# Reading a Nanobody Interface with an Aspartyl Protease

Our target is an aspartyl protease from Oscillatoriophycideae: MIQGEFNNRGELFFEVGLISADGEIVPVMAMLDTGFTGWLAIDNQDADSLGWRNYNYTRDMQTARGEAQFNLYEGKVVIEEEEFTVEVLGGNELVNIILGVLWLRTKRLVVDFPMGVLTLG

Our starting binder is a nanobody: QVQLQESGGGLVQPGGSLRLSCAASGFTISDYYMSWVRQAPGEGREWVSYINPKYGSTYYADSVKGRFTIARDNVKNTLYLLMDSLKSDDTAVYYCARSKLVLRTYPNLDFIDVWGQGTQVTVSS

Predicted starting complex, target first:
């Protein structure tokens, strides 16, 4: 179980690790977005900086901003000291690193604004 | 010995221009993210610009976008910052920096493994 943070707009942020192709664990704050029906979305430049393999395919996905086209990568994420190899969607000009709903198939999300509780695990 | 040496700073009037240079030795700049980072008096360090090694794509902080241009010369192994329309808020020490990794959506100065000594830019009338 990891503790998350609400920002001033009430958005849900969790610290997770991204593992570069060189094996470096890079801690980041990622936004959990239940409107994203995948594992991870990041900016294409960031996926390339991490050295993640680009499959040279695209996928159409619904986002809060409507349907968008994403490049496909293979990436590695660390949550709760556990490593996951997941499909990553790369977009242009993304402002956040995004965790999608697929994480919630095996992890419980607790959002309790009155109590100030945000957890994933 | 890996080193970065900046030059080209100085005193300039508002609206003026400068070109900063950063000579790199001991490594090939096209293999790394090369960045400019500045520190105004009494302030923290601010990531100004960088250039992607693989694609040559560039990033600029909003405060300098449209006024500053990052460039590299791979033959001379030199990084440049072309600074136009300078304002008093641009007064700072400007550092050349190297990293293997930059995340545009989560920039972190801890990714930088080599710093130059810095060059002073002063914008005053």
């Amino acid at each position: 179980m990891i503790q998350g943070e609400f920002n001033n707009r009430g958005e849900l942020f969790f610290e997770v690790g991204l593992i570069s192709a060189d094996g470096e664990i890079v801690p980041v704050m990622a936004m959990l977005d239940t409107g994203f029906t995948g594992w991870l979305a990041i900016d294409n430049q960031d996926a390339d900086s991490l050295g993640w393999r680009n499959y040279n395919y695209t996928r159409d996905m619904q986002t809060a901003r409507g349907e968008a086209q994403f490049n496909l990568y293979e990436g590695k994420v660390v949550i709760e000291e556990e490593e996951f190899t997941v499909e990553v969607l790369g977009g242009n000009e993304l402002v956040n690193i995004i965790l999608g709903v697929l994480w919630l198939r095996t992890k419980r999300l607790v959002v309790d604004f009155p109590m100030g509780v945000l957890t994933l695990g | 010995q890996v080193q970065l040496q900046e030059s080209g700073g100085g005193l300039v009037q508002p609206g003026g221009s400068l070109r900063l240079s950063c000579a790199a030795s001991g490594f090939t700049i096209s293999d790394y993210y090369m960045s400019w980072v500045r520190q105004a008096p009494g302030e923290g360090r601010e990531w100004v610009s960088y250039i992607n090694p693989k694609y040559g794509s560039t990033y600029y902080a909003d405060s300098v976008k449209g006024r500053f241009t990052i460039a590299r010369d791979n033959v001379k192994n030199t990084l440049y910052l072309l600074m136009d329309s300078l304002k008093s808020d641009d007064t700072a020490v400007y550092y050349c920096a190297r990293s293997k990794l930059v995340l545009r959506t989560y920039p972190n100065l801890d990714f930088i493994d080599v710093w130059g000594q810095g060059t002073q830019v002063t914008v005053s009338s």

The target site combines a short helix, carrying D46, D48, S49 and L50, with neighboring strands and loops. Residues are numbered sequentially along each chain, rather than by an antibody scheme. Every structure and effect on binding here comes from computation, not experiment. Each round is compared with the best design so far, the baseline.

## 1. N52Q and L103H

Can you tell me whether N52Q with L103H weakens predicted binding? Yes, greatly.

In the baseline, binder N52 in CDR2 grazes target Q45, while L103 in CDR3 rests against target D46 and L50. The variant cannot be placed reliably. Losing leucine's nonpolar packing may matter, but we cannot separate the substitutions, and neither is kept.

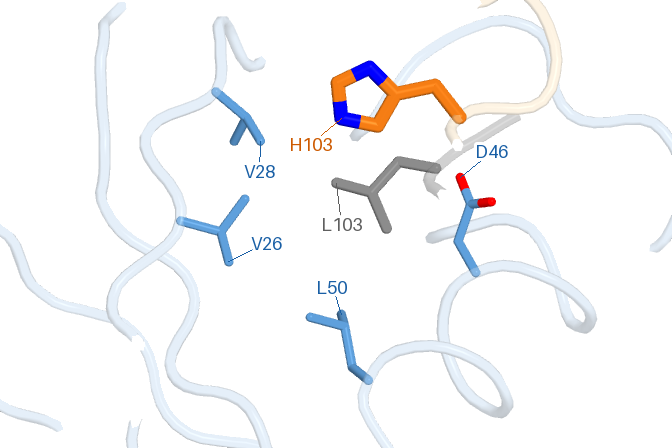
L103H overlaid on the baseline pose, with the old side chain gray, the new one orange, and target V26, V28, D46 and L50 blue. Each close-up shows one of several predicted models, with close polar atoms joined by dashes; a bond that most other predictions lack is treated as absent in the text.

## 2. Y55F

For predicted binding, is Y55F an improvement or a regression? A regression.

Binder Y55 in CDR2 lies against target D48. Phenylalanine removes only the hydroxyl, suggesting that a polar group suits this acidic neighbor, though there is no dependable variant pose to check. Tyrosine stays.

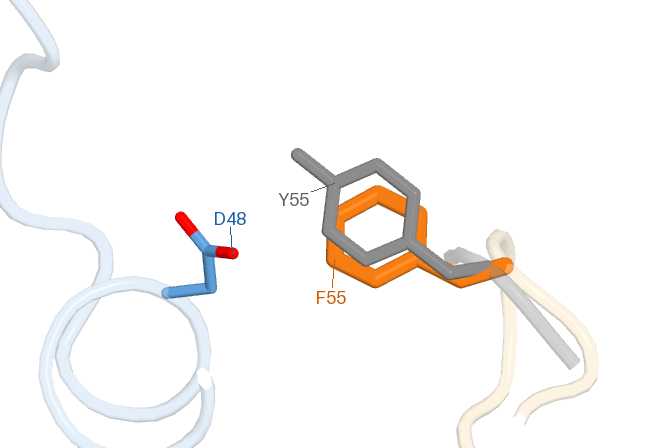
Y55F overlaid on the baseline pose, beside target D48.

## 3. L103N and T105V

Suppose we introduce L103N and T105V: is binding predicted to drop? Yes, it is.

Binder L103 contacts target D46 and L50. Its CDR3 neighbor T105 hydrogen-bonds to target D46 through both backbone and side chain, and touches target V95. Asparagine makes the first position polar, while valine removes the second's hydroxyl. Either could hurt, and the variant's pose is uncertain. We keep neither.

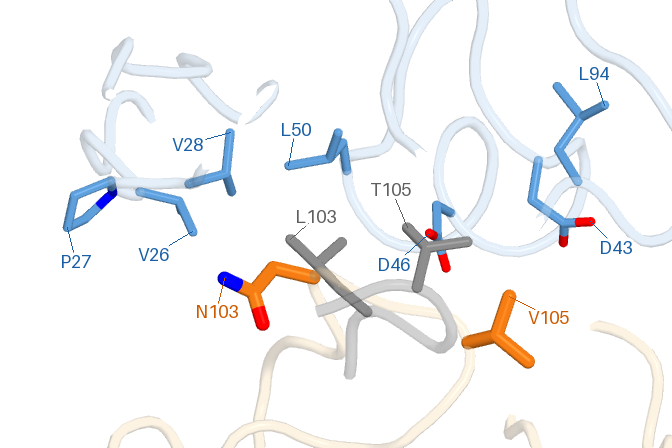
L103N and T105V overlaid on the baseline pose, near target V28, D43, D46 and L50.

## 4. R104A

Is R104A expected to bind worse than the baseline? Yes, worse.

Binder R104 in CDR3 forms a salt bridge with target D43, leans on E93, and makes backbone-mediated hydrogen bonds with target D46 and L94. The variant has no trustworthy pose, but alanine presumably lacks the reach and positive charge this acidic patch favors. Arginine stays.

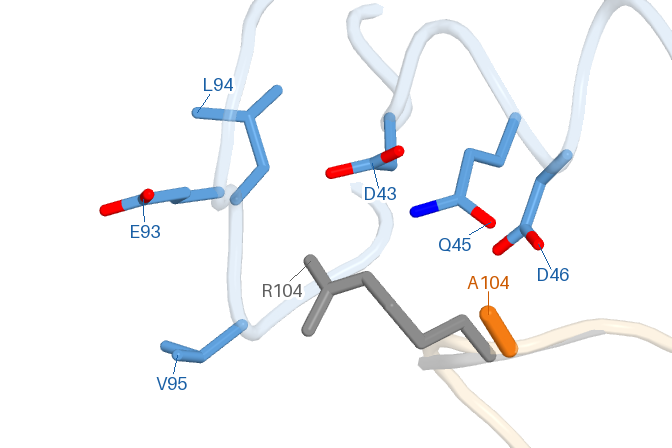
R104A with target D43, D46, E93 and L94.

## 5. L101I

Which word fits the predicted binding of L101I, stronger or weaker? Stronger.

Binder L101 in CDR3 touches target V26, S49 and L50, whereas isoleucine retains only L50. The contacts do not explain the gain, though branching nearer the backbone might steady the loop. L101I enters the baseline.

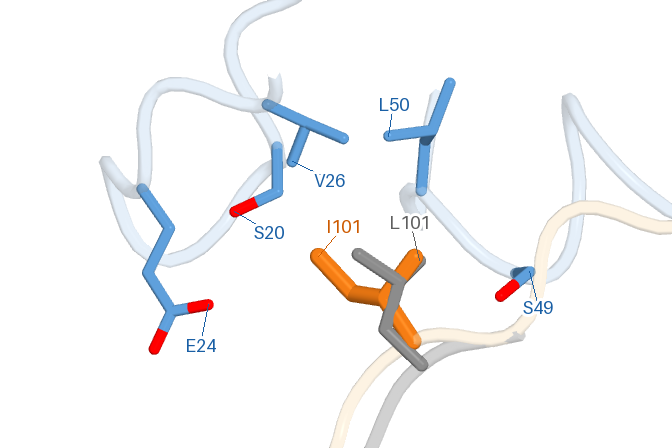
L101I with target V26, S49 and L50.

## 6. T105A

Would you say T105A makes a weaker binder in the model? Yes, a weaker one.

Binder T105 now packs against target D43 and V95. Alanine touches target N96 and I97 instead, keeping the backbone hydrogen bond to D46 but losing the side-chain one. Binder R104 also loses its bond to target L94. The hydroxyl probably helps position this stretch of loop, and threonine stays.

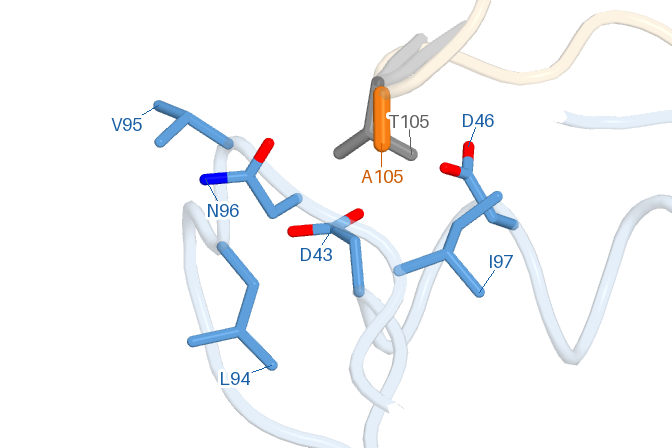
T105A with target D46, V95, N96 and I97.

## 7. Y33F and P107L

Do Y33F and P107L improve modelled binding or set it back? They improve it.

Either ring at binder position 33, in CDR1, rests on target S49, and neither residue at CDR3 position 107 makes lasting target contact. Binder I101 gains packing against target V26 and S49. Meanwhile, binder K54 loses a salt bridge to target D48, and binder V102 its backbone hydrogen bond to S49. The loops may be resettling, but neither substitution can take sole credit. Both carry forward.

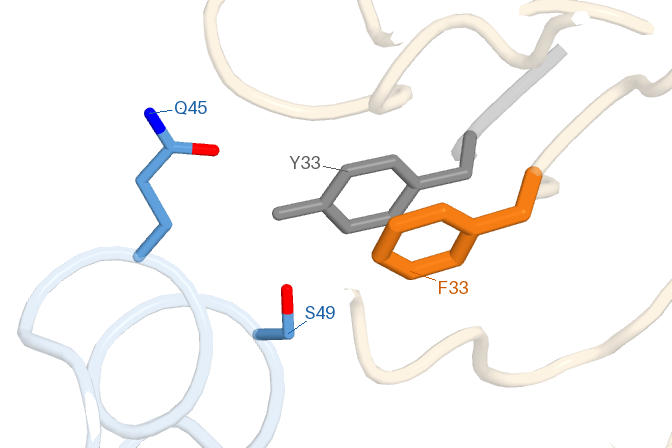
Y33F with target Q45 and S49.

## 8. Y55S

Assume we make Y55S: is binding predicted to fall? No, it is predicted to rise.

Where tyrosine leans on target D48, serine hydrogen-bonds to it. Binder N52 now bonds to D48 too, binder K54 forms a salt bridge with target D22, and the backbone of binder T58 bonds to target Q45. Recall that phenylalanine fares worse than tyrosine: a hydroxyl without the bulky ring plausibly lets CDR2 settle closer. Y55S joins the baseline.

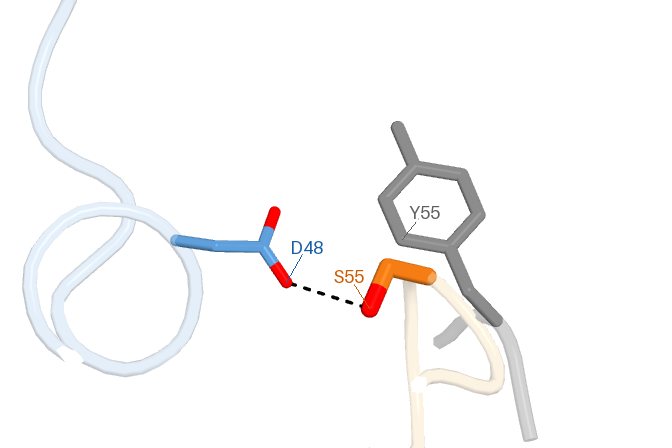
Y55S with target D48.

## 9. Y50D

Does Y50D bind worse than the baseline in the model? Yes, it does.

Binder Y50 in CDR2 only brushes target Q45, D46 and S49, and aspartate makes no steady contact. Binder T58 loses its bond to target Q45, and binder R104 its links to target D43 and L94. Repulsion from the acidic surface could explain this wider disturbance. We keep tyrosine.

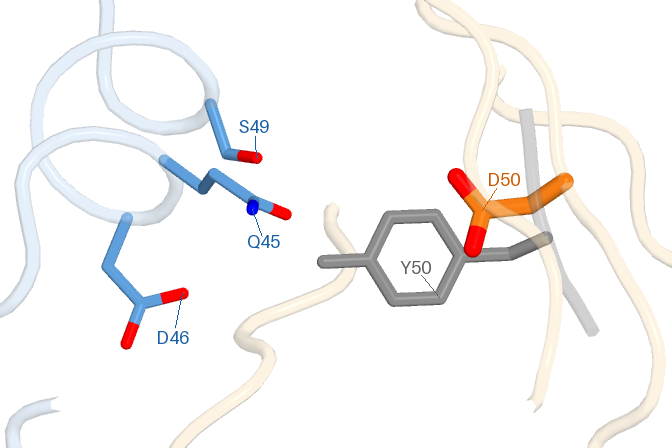
Y50D with target Q45, D46 and S49.

## 10. N52G and I101R

Stronger or weaker: what is the prediction for N52G with I101R? Much weaker.

Glycine gives up binder N52's hydrogen bond to target D48. Arginine loses isoleucine's packing against target V26 and L50 but still touches S49, adding salt bridges to target D22 and E24 and hydrogen bonds to S20 and the S49 backbone. Binder K100 takes over target D22 from K54, and binder R104 gains contact with target E93, while binder S55 and T58 lose their hydrogen bonds. The new contacts apparently cannot repay these losses, whichever substitution is responsible. Both are dropped.

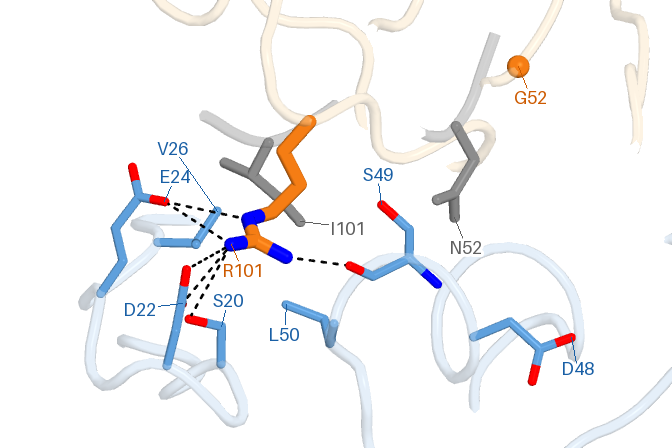
N52G and I101R with target D22, E24, V26, D48 and L50.

## 11. L103R

Might L103R weaken predicted binding? Yes, by a wide margin.

Binder L103 sits against target D46 and L50. Arginine could in principle pair with the aspartate, yet no reliable pose emerges. A long, charged side chain probably fits poorly in this partly hydrophobic spot. Leucine stays.

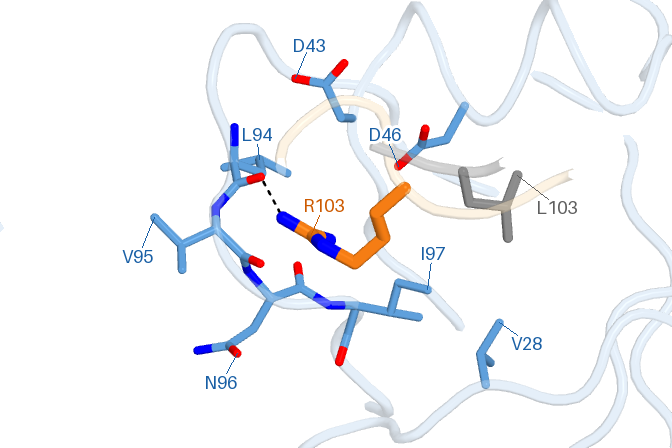
L103R with target V28, D43, D46 and I97.

## 12. L103Y

Is L103Y a step forward or back for computed binding? A long step back.

Tyrosine replaces the leucine against target D46 and L50 with a broad, polar-tipped ring, and the pose is again uncertain. Since tyrosine is uncharged, we can infer that size and shape matter here too. The baseline stands.

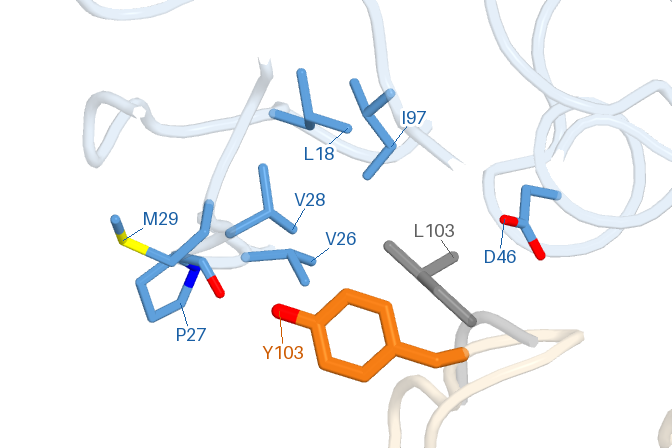
L103Y overlaid on the baseline pose, near target L18, V26, V28 and D46.

## 13. N52T

If we introduce N52T, is binding expected to drop? Yes, a drop is predicted.

Binder N52 hydrogen-bonds to target D48, whereas threonine finds no lasting partner. The contacts that binder K54, S55 and T58 gain in round 8 also disappear, as they do in the glycine-containing variant. Asparagine's amide seems to support the whole CDR2 network, and it stays.

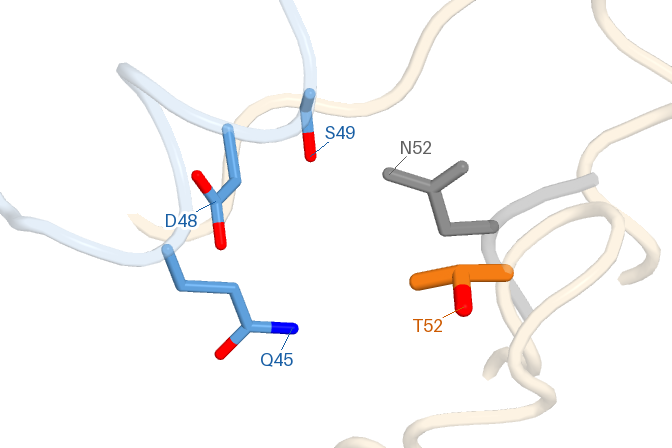
N52T with target Q45, D48 and S49.

## 14. T105K

Is T105K predicted to bind worse than the baseline? Yes, far worse.

Lysine keeps the backbone bond to target D46, touches D43 and forms a salt bridge with E93, while binder R104 gains a bond to target Q45. However, threonine's side-chain bond to D46 and its packing against D46 and V95 vanish, along with hydrogen bonds from binder N52, T58 and V102. A close fit appears to count for more than complementary charge. We keep threonine.

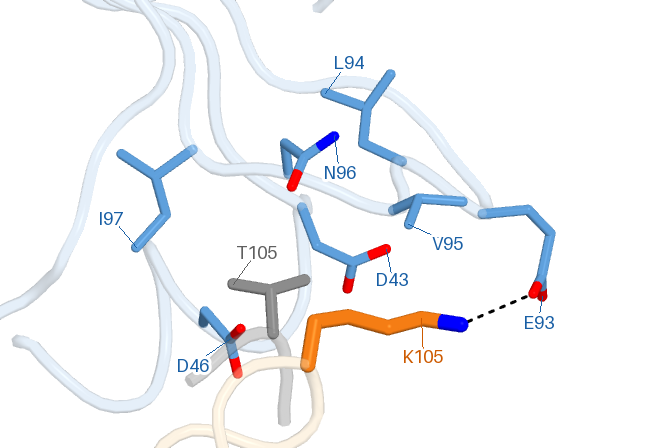
T105K with target D43, D46, E93 and V95.

## 15. V102P and Y106V

Which would you pick for V102P with Y106V, stronger or weaker predicted binding? Far weaker.

In CDR3, the backbone of V102 hydrogen-bonds to target S49, and Y106 covers target V28 and M29. Proline lacks an amide hydrogen and constrains the backbone, while valine offers less surface than tyrosine. Either might be responsible, and no reliable pose helps us decide. Neither is kept.

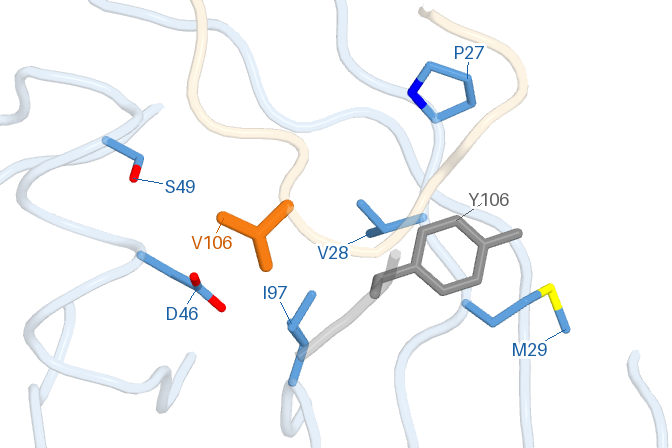
Y106V overlaid on the baseline pose, near target P27, V28 and M29.

## What the target wants

The best design comes from round 8, carries Y33F, Y55S, L101I and P107L, and is predicted to bind far better than the start: QVQLQESGGGLVQPGGSLRLSCAASGFTISDYFMSWVRQAPGEGREWVSYINPKSGSTYYADSVKGRFTIARDNVKNTLYLLMDSLKSDDTAVYYCARSKIVLRTYLNLDFIDVWGQGTQVTVSS

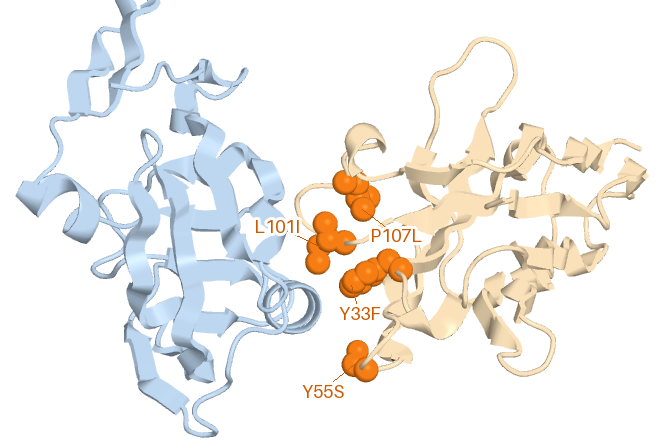
The final complex, with the target pale blue, the binder pale orange, and side chains that differ from the start as orange spheres.

The predictions favor a CDR3 that combines compact hydrophobic packing with well-placed polar groups. That means isoleucine at 101 and leucine at 103 against target L50, arginine at 104 reaching target D43, and threonine at 105 bonding to target D46. Binder F33, V102, Y106 and F111 add contacts, though their individual importance is untested.

In CDR2, the predictions favor asparagine at 52 and a small hydroxyl-bearing residue at 55, both bonding to target D48. They disfavor an acid at binder position 50, bulky or charged residues at 103, and shortening 104 to alanine. Nor does this acidic target reward positive charge everywhere: the variants that gain salt bridges at the cost of existing packing and hydrogen bonds are predicted to bind much more weakly.